Q: The target is a GFA family protein from unclassified Colwelliaceae, possibly a single domain of it: MNVTGQCQCGAIHYQIKGELLATLMCYCTECHKVSAGYGTMTVLIDQHDFHLTKGALKVWQRSSDSGNINRAYFCGDCGNRIYHQNPNKPDIIRLKTGTLANSANYTPKAHLWLKSAPDWVLIPKNTLTFQTQPLLADLLALIKER

The starting design is a 79-residue minibinder: GEAMRRLEELIERLRRARTYEEAAEIIDEIGEVASREMTSGADKLALRIAQSEYLDQFEKPSREEMNEFFRGFLRVFLQ

Backbone model:
Amino acid sequence: MNVTGQCQCGAIHYQIKGELLATLMCYCTECHKVSAGYGTMTVLIDQHDFHLTKGALKVWQRSSDSGNINRAYFCGDCGNRIYHQNPNKPDIIRLKTGTLANSANYTPKAHLWLKSAPDWVLIPKNTLTFQTQPLLADLLALIKER
Amino acid sequence: GEAMRRLEELIERLRRARTYEEAAEIIDEIGEVASREMTSGADKLALRIAQSEYLDQFEKPSREEMNEFFRGFLRVFLQ
Repeated sequence: MNVTGQCQCGAIHYQIKGELLATLMCYCTECHKVSAGYGTMTVLIDQHDFHLTKGALKVWQRSSDSGNINRAYFCGDCGNRIYHQNPNKPDIIRLKTGTLANSANYTPKAHLWLKSAPDWVLIPKNTLTFQTQPLLADLLALIKER
Repeated sequence: GEAMRRLEELIERLRRARTYEEAAEIIDEIGEVASREMTSGADKLALRIAQSEYLDQFEKPSREEMNEFFRGFLRVFLQ
């Protein structure tokens, strides 16, 4: 399957050539800062399926308290984050669904870090929810079973 | 089937692994056997994630719990 996306200003364009693994919503406090809101929605993608078709991405990274590295790739012109990745586990990238064409068609399969979600956020009934988050493989298995 | 039987043998060997390097070798073989039974690129990526997460947890949870985790994962993705 082929989908496309771009940053806000159009300086970055990309194409995804492959299956989207899972769409997730995260409400952790770092995602509050990233969105300047209450969370971020990402889709998990094989890094080899992501293809930049216009422009070049800038990079910024941080280490978490656990030592994991979060490397963010963004448009240098408008600041729009496109995806992030742990460079020590590079096979998967977490692409910001809002940059996809027809982004409204993507629905999260799971909601993570509800312990830090604002009380006014409403979560659809009968969706997978977690106060923090499971191992990613456990989450993917739960999604596969449904 | 033959693949599932081989995978069960590998999981039993993984349960007895004493070093990170030994576990990594067995997990690589599990990945090779299991991925041959998969047709979806997304499923193959999920398998690689599970392999990596097992190794990250090698010394933290009981290995019995991690072997059951991996067995359950394979059952979902190969059935």

Where do they meet?

A: The binder's third and fourth helices lie against a largely helical stretch of the target, Leu135 to Glu145. The third also reaches a neighbouring patch, where the target's Leu21 and Ile92 sit among the charged Glu19, Asp46, Lys89 and Asp91. All structures and outcomes here are computed estimates, and confirming them would take experiments. Each candidate carries substitutions in the binder and is compared with the parent, the best design so far.

Q: I need a binder at least as good as the parent. Does Phe77→Tyr clear that bar?

A: It is predicted to match the parent, which stays. On the fourth helix, Phe77 rests against the target's Leu140, Ala141 and Lys144. Tyrosine keeps a ring against Ala141 and Lys144 and hydrogen-bonds to the Leu140 backbone, apparently an even trade.

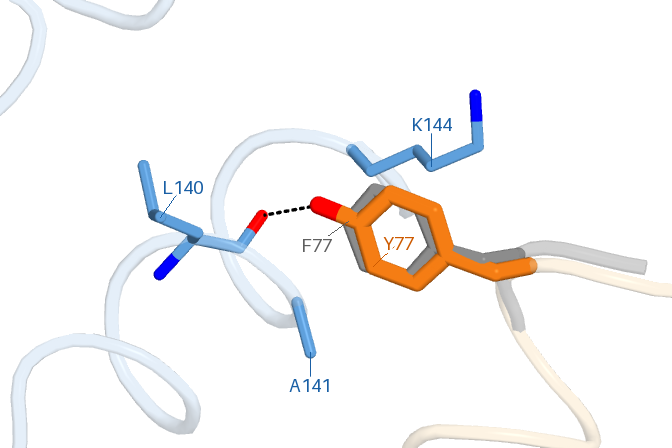
Phe77→Tyr beside the target's Leu140, Ala141 and Lys144, with the old side chain gray, the new one orange and target residues blue. Each close-up shows one of several predicted models, with close polar atoms joined by dashes; the description keeps to bonds found in a majority of the models.

Q: After Leu45→Asn, does the binder hold the target more or less avidly?

A: Less avidly, by prediction. Leu45, on the third helix, nestles against the target's Leu21, Asp46 and Asp91. The candidate cannot be placed reliably, but a polar amide is probably a poor partner for Leu21.

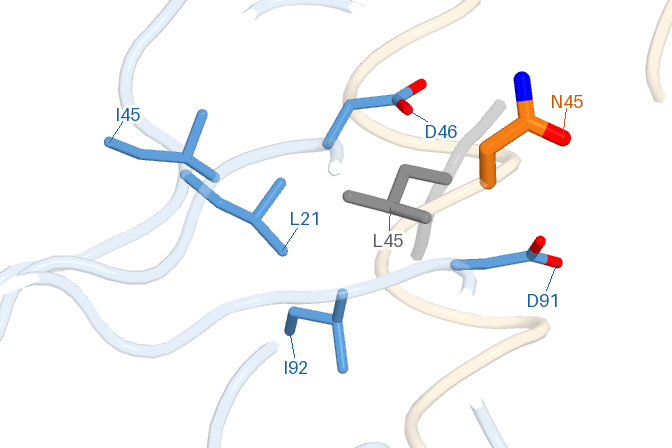
Leu45→Asn, laid onto the parent's pose, near the target's Leu21, Asp46 and Asp91.

Q: Are Leu45→Tyr, Glu53→Val and Phe77→Tyr together harmful or helpful to the complex?

A: Harmful, in the prediction, and the docking becomes uncertain. Tyrosine may crowd Leu45's spot, while valine cannot make the hydrogen bonds from Glu53, also on the third helix, to the backbone of the target's Leu136 and Ala137. Tyr77 alone is neutral, so suspicion falls on the other two.

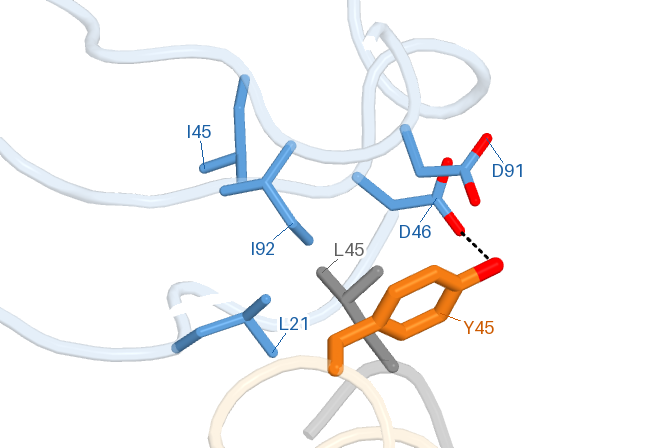
Leu45→Tyr near the target's Leu21, Asp46, Asp91 and Ile92.

Q: Choose one label for Gln57→Asn: beneficial, detrimental or neutral.

A: Beneficial, as computed, and this candidate becomes the parent. Both amides only graze the target's Leu135 from the third helix, so the contacts do not explain the gain.

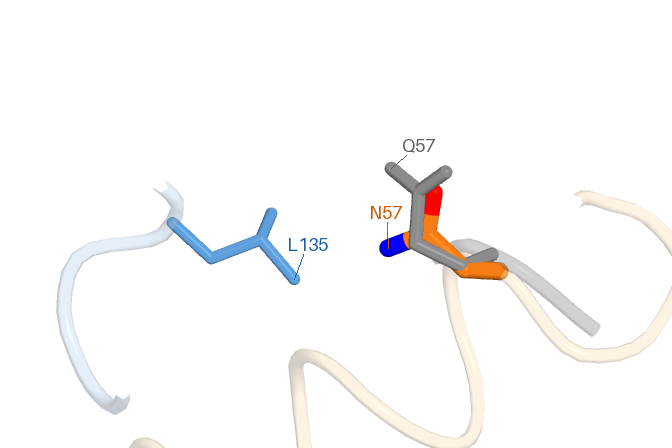
Gln57→Asn beside the target's Leu135.

Q: How does Leu45→Asn compare in affinity with this new parent?

A: Its predicted affinity falls far short. Again no dependable binding mode emerges, which strengthens the inference that the target's Leu21 needs a nonpolar neighbour here.

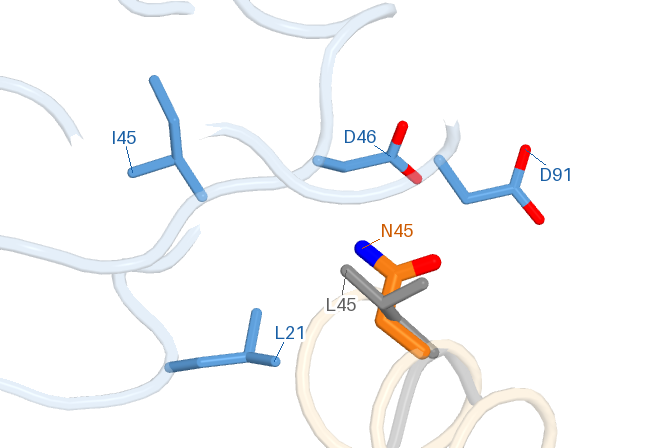
Leu45→Asn, superimposed on the parent's pose, near the target's Leu21, Asp46 and Asp91.

Q: Does a candidate with Ala42→Leu, Ala46→Met and Glu53→Asn at least equal the parent?

A: No, it is expected to fall far below, with its position on the target unresolved. The binder's Ala42 sits against the target's Glu19 and Leu21, and its Ala46 brushes Leu21 and Leu140. Larger side chains may not fit there, and asparagine is shorter than Glu53 and uncharged. The blame cannot be divided.

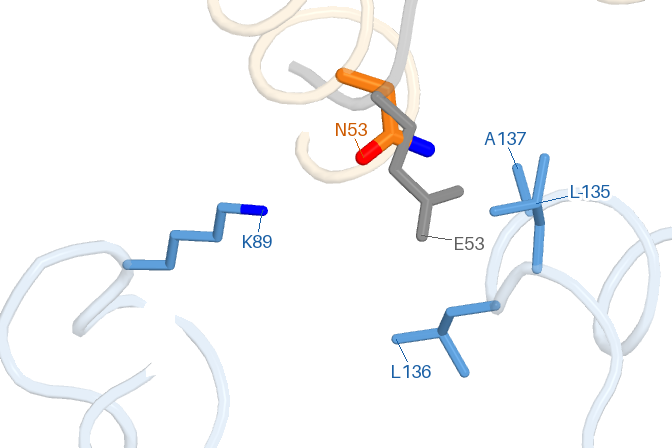
Glu53→Asn near the target's Leu135, Leu136 and Ala137.

Q: Does Ile49→Leu make binding more or less avid?

A: Less avid, the prediction suggests. Ile49, midway along the third helix, leans on the target's Leu136. Leucine is just as large and about as hydrophobic but branches differently, so shape probably matters, though its placement is too uncertain to show how.

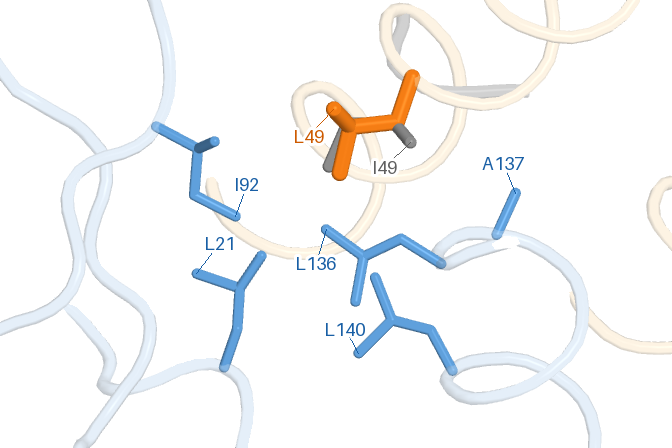
Ile49→Leu among the target's Leu21, Ile92, Leu136, Ala137 and Leu140.

Q: Is Glu53→Ile harmful or helpful?

A: Very harmful, as modelled, with no trustworthy pose. Glu53 lies against the target's Leu135 and Leu136 while bonding to the backbone of Leu136 and Ala137. A carboxylate suits the exposed backbone NH groups at the start of a helix, and isoleucine, however hydrophobic, presumably leaves them unsatisfied.

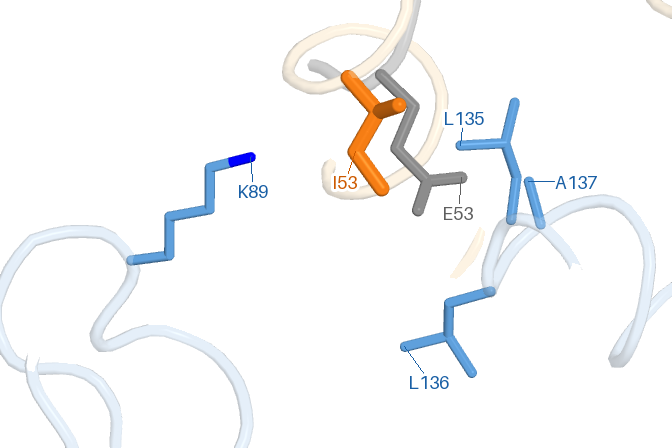
Glu53→Ile, laid onto the parent's pose, near the target's Leu135, Leu136 and Ala137.

Q: Is Ser40→Asp beneficial, detrimental or neutral?

A: Neutral by prediction, so the parent stays. Ser40, in the loop before the third helix, hydrogen-bonds to the target's Glu19. Aspartate hardly touches that residue, and the binder's Ala42 stops packing against it too. These contacts seem dispensable.

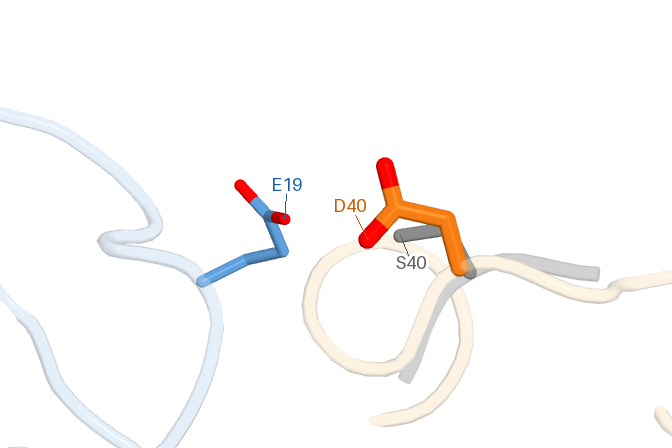
Ser40→Asp beside the target's Glu19.

Q: How do Ala50→Glu, Glu53→Leu and Phe69→Arg together compare with the parent?

A: Predicted affinity is far lower, and the binding mode is unclear. Ala50 skims the target's Ala137, and Phe69, on the fourth helix, covers Leu135, Ala137 and Asp138. The candidate puts charges on this mostly nonpolar patch and removes Glu53's hydrogen bonds; any of these could hurt.

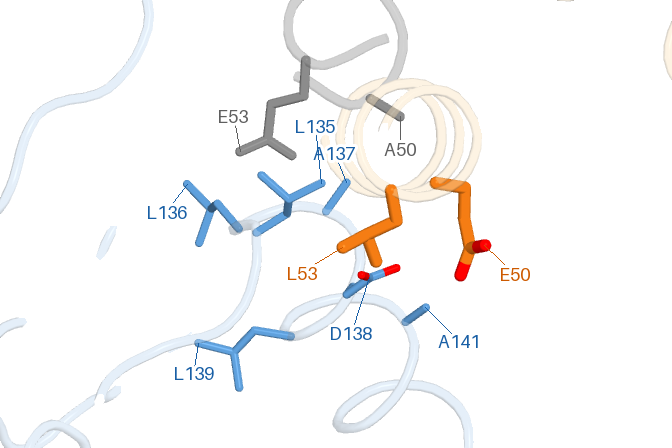
Glu53→Leu and Ala50→Glu, superimposed on the parent's pose, near the target's Leu135, Leu136, Ala137 and Asp138.

Q: Do Arg36→Lys, Thr39→Lys and Ser52→Glu together reach the parent's level?

A: Yes, they are predicted to match it, and are not carried forward. Positions 36 and 39, in the second helix and following loop, make no lasting target contact either way. Ser52 only grazes the target's Lys89 in this parent. Glutamate there comes near the like-charged Asp91, and the binder's Arg48 loses its salt bridge to the target's Asp46, yet the combination is tolerated.

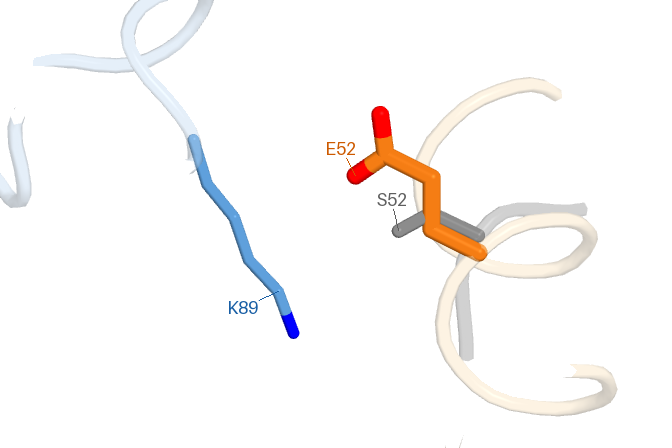
Ser52→Glu beside the target's Lys89.

Q: After Arg48→Glu, is binding more or less avid?

A: Less avid, according to the prediction. From the third helix, Arg48 forms salt bridges with the target's Asp46 and Asp91. The candidate has no reliable pose, but reversing the charge likely turns attraction into repulsion.

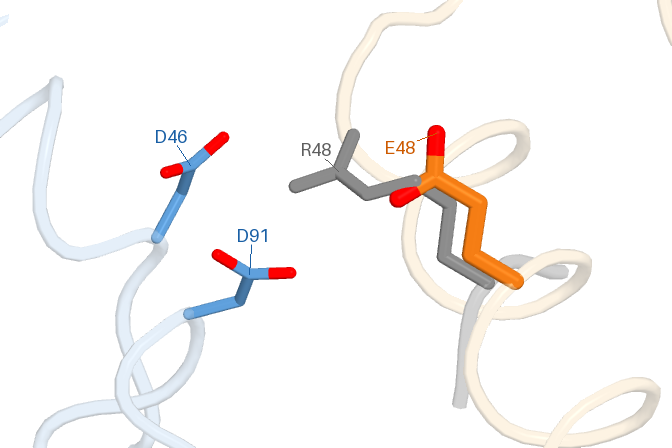
Arg48→Glu near the target's Asp46 and Asp91.

Q: Do Gly41→His and Phe77→Asp harm or help the complex?

A: They are expected to harm it, and the docking is in doubt. Gly41, opening the third helix, just reaches the target's Glu19. Histidine adds bulk there, while aspartate removes the ring against Leu140, Ala141 and Lys144. Either could be responsible.

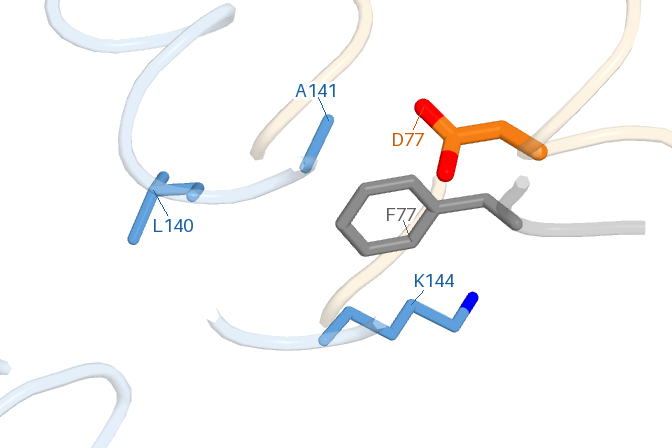
Phe77→Asp near the target's Leu140, Ala141 and Lys144.

Q: Which label fits Gly41→Ala, Leu45→Val and Phe73→Arg: beneficial, detrimental or neutral?

A: Detrimental, as computed, with no settled placement. Alanine adds a methyl near the target's Glu19, valine may be too short to reach Leu21, and arginine puts a charge where the fourth helix's Phe73 covers Ala137. Their effects cannot be separated.

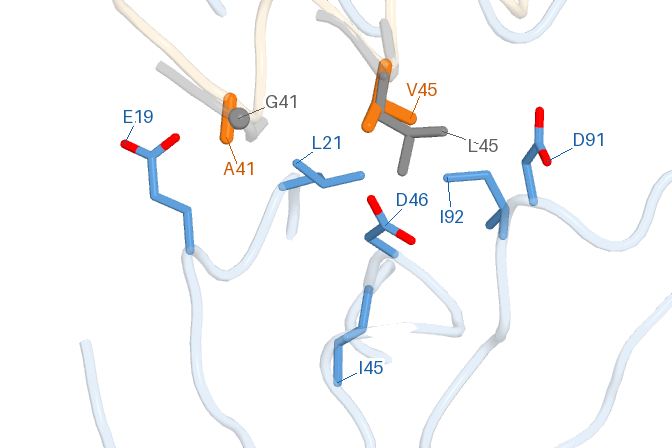
Leu45→Val and Gly41→Ala near the target's Glu19, Leu21, Asp46 and Asp91.

Q: How does Met4→Arg compare with the parent in affinity?

A: It is predicted to outperform it by a wide margin, and becomes the parent. Neither side chain, on the first helix, steadily touches the target, so contacts offer no explanation. An effect on the binder's own fold is possible.

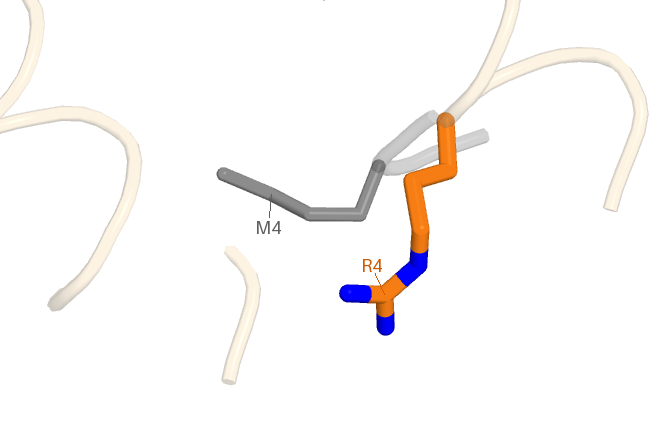
Met4→Arg, with no target residue near enough to draw.

Q: Is Gln79→Arg at least as good as the parent?

A: No, its predicted binding is far weaker. This is the binder's last residue, and it has no lasting target contact in either form, which leaves the drop unexplained.

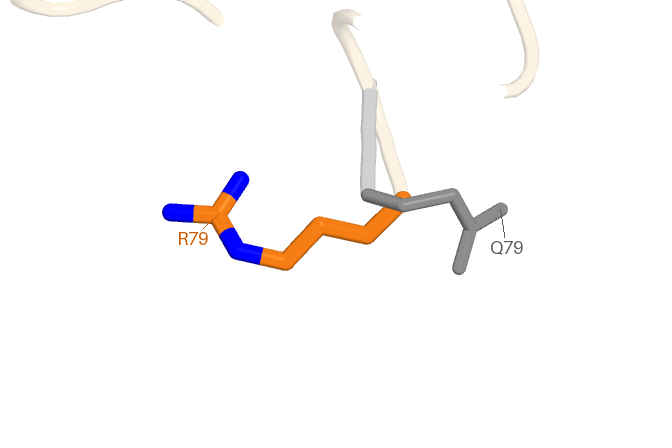
Gln79→Arg, with no target residue close enough to show.

Q: Does Arg48→Tyr bind more or less avidly?

A: Much less avidly, by prediction, and its pose is unreliable. Tyrosine cannot form salt bridges with the target's Asp46 and Asp91. Since a neutral ring and an acid both fare poorly, the positive charge itself probably matters.

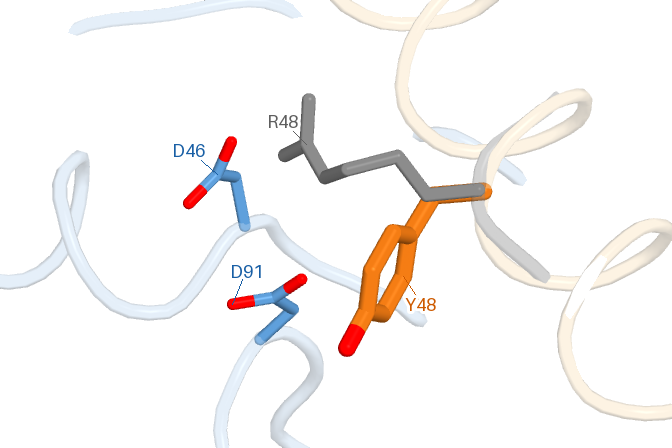
Arg48→Tyr, laid onto the parent's pose, near the target's Asp46 and Asp91.

Q: Are Gly72→Phe and Phe77→Tyr together harmful or helpful?

A: Helpful, as modelled, and both enter the parent. Gly72 makes no steady contact, whereas phenylalanine reaches from the fourth helix onto the target's Ala141, Leu142 and Glu145. Tyr77 stays against Ala141 and Lys144 but leaves Leu140. The binder's Tyr54 now rests on Leu135 and Ala137 and hydrogen-bonds to Asp138. Meanwhile its Ala42 loses a backbone hydrogen bond to Glu19, Arg48 lets go of Asp46, and Phe69 leaves Leu135. Tyr77 alone is neutral in the starting design, so the new ring at 72 is the likelier cause, though it is never tried alone.

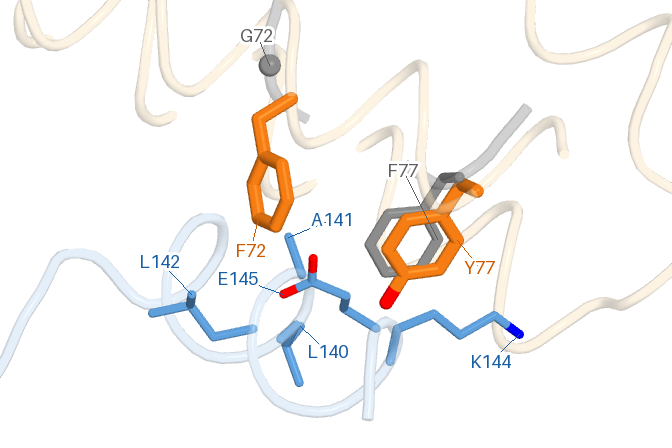
Gly72→Phe and Phe77→Tyr beside the target's Leu140, Ala141, Leu142, Lys144 and Glu145.

Q: Choose a label for Leu47→Met, Pro61→Ile and Gln79→Arg: beneficial, detrimental or neutral.

A: Beneficial, in the prediction, and all three are kept. Position 47, on the third helix, and position 79 remain without steady target contact, while Ile61, in a loop, now brushes the target's Leu135. The binder's Tyr77 gains a hydrogen bond to the Leu140 backbone. Its Phe69 shifts from Leu142 onto Ala137, which Tyr54 and Phe73 leave. No single substitution can be credited, and Arg79 alone is strongly unfavorable in an earlier parent.

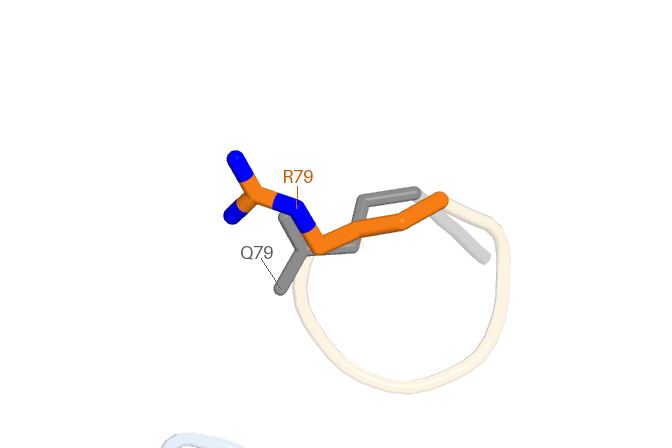
Gln79→Arg, with no target residue within drawing range.

Q: Which design is best overall?

A: That last candidate, predicted to bind far better than the start, with a confidently modelled interface. It carries Met4→Arg, Leu47→Met, Gln57→Asn, Pro61→Ile, Gly72→Phe, Phe77→Tyr and Gln79→Arg.

Its sequence is: GEARRRLEELIERLRRARTYEEAAEIIDEIGEVASREMTSGADKLAMRIAQSEYLDNFEKISREEMNEFFRFFLRVYLR

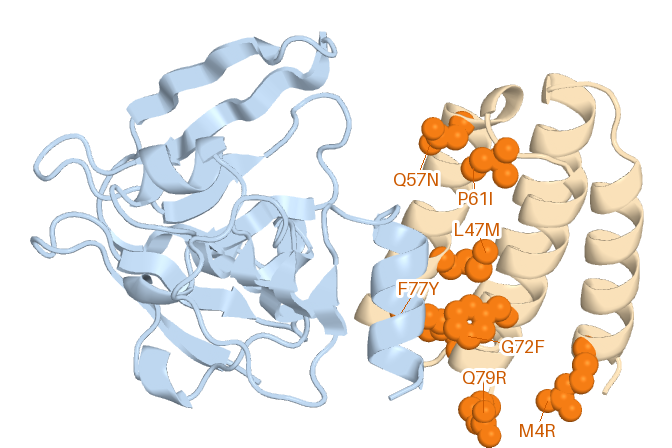
The whole final complex, with the target pale blue, the binder pale orange and side chains that differ from the start as orange spheres.

Q: What does this target want from a binder?

A: On the binder's third helix, the predictions favor leucine at 45 against the target's Leu21, isoleucine at 49 against Leu136, arginine at 48 facing Asp91, and glutamate at 53 bonded to the backbone of Leu136 and Ala137. Salt bridges from the binder's Asp43 to Lys144 and Asp56 to Lys89 persist, though neither is tested.

On the fourth helix, they favor aromatic rings along the target's helix: phenylalanine at 69 and 72, and phenylalanine or tyrosine at 77, with the evidence for 69 and 72 coming from combined substitutions. Positions 40 and 52 look tolerant, and the gains from Arg4 and Asn57 lack a contact explanation.

The predictions argue against asparagine at 45, leucine at 49, losing the positive charge at 48, and trading Glu53 for a hydrophobic side chain. More tentatively, they discourage bulk at 42 and 46, and charges in place of the rings at 69, 73 and 77.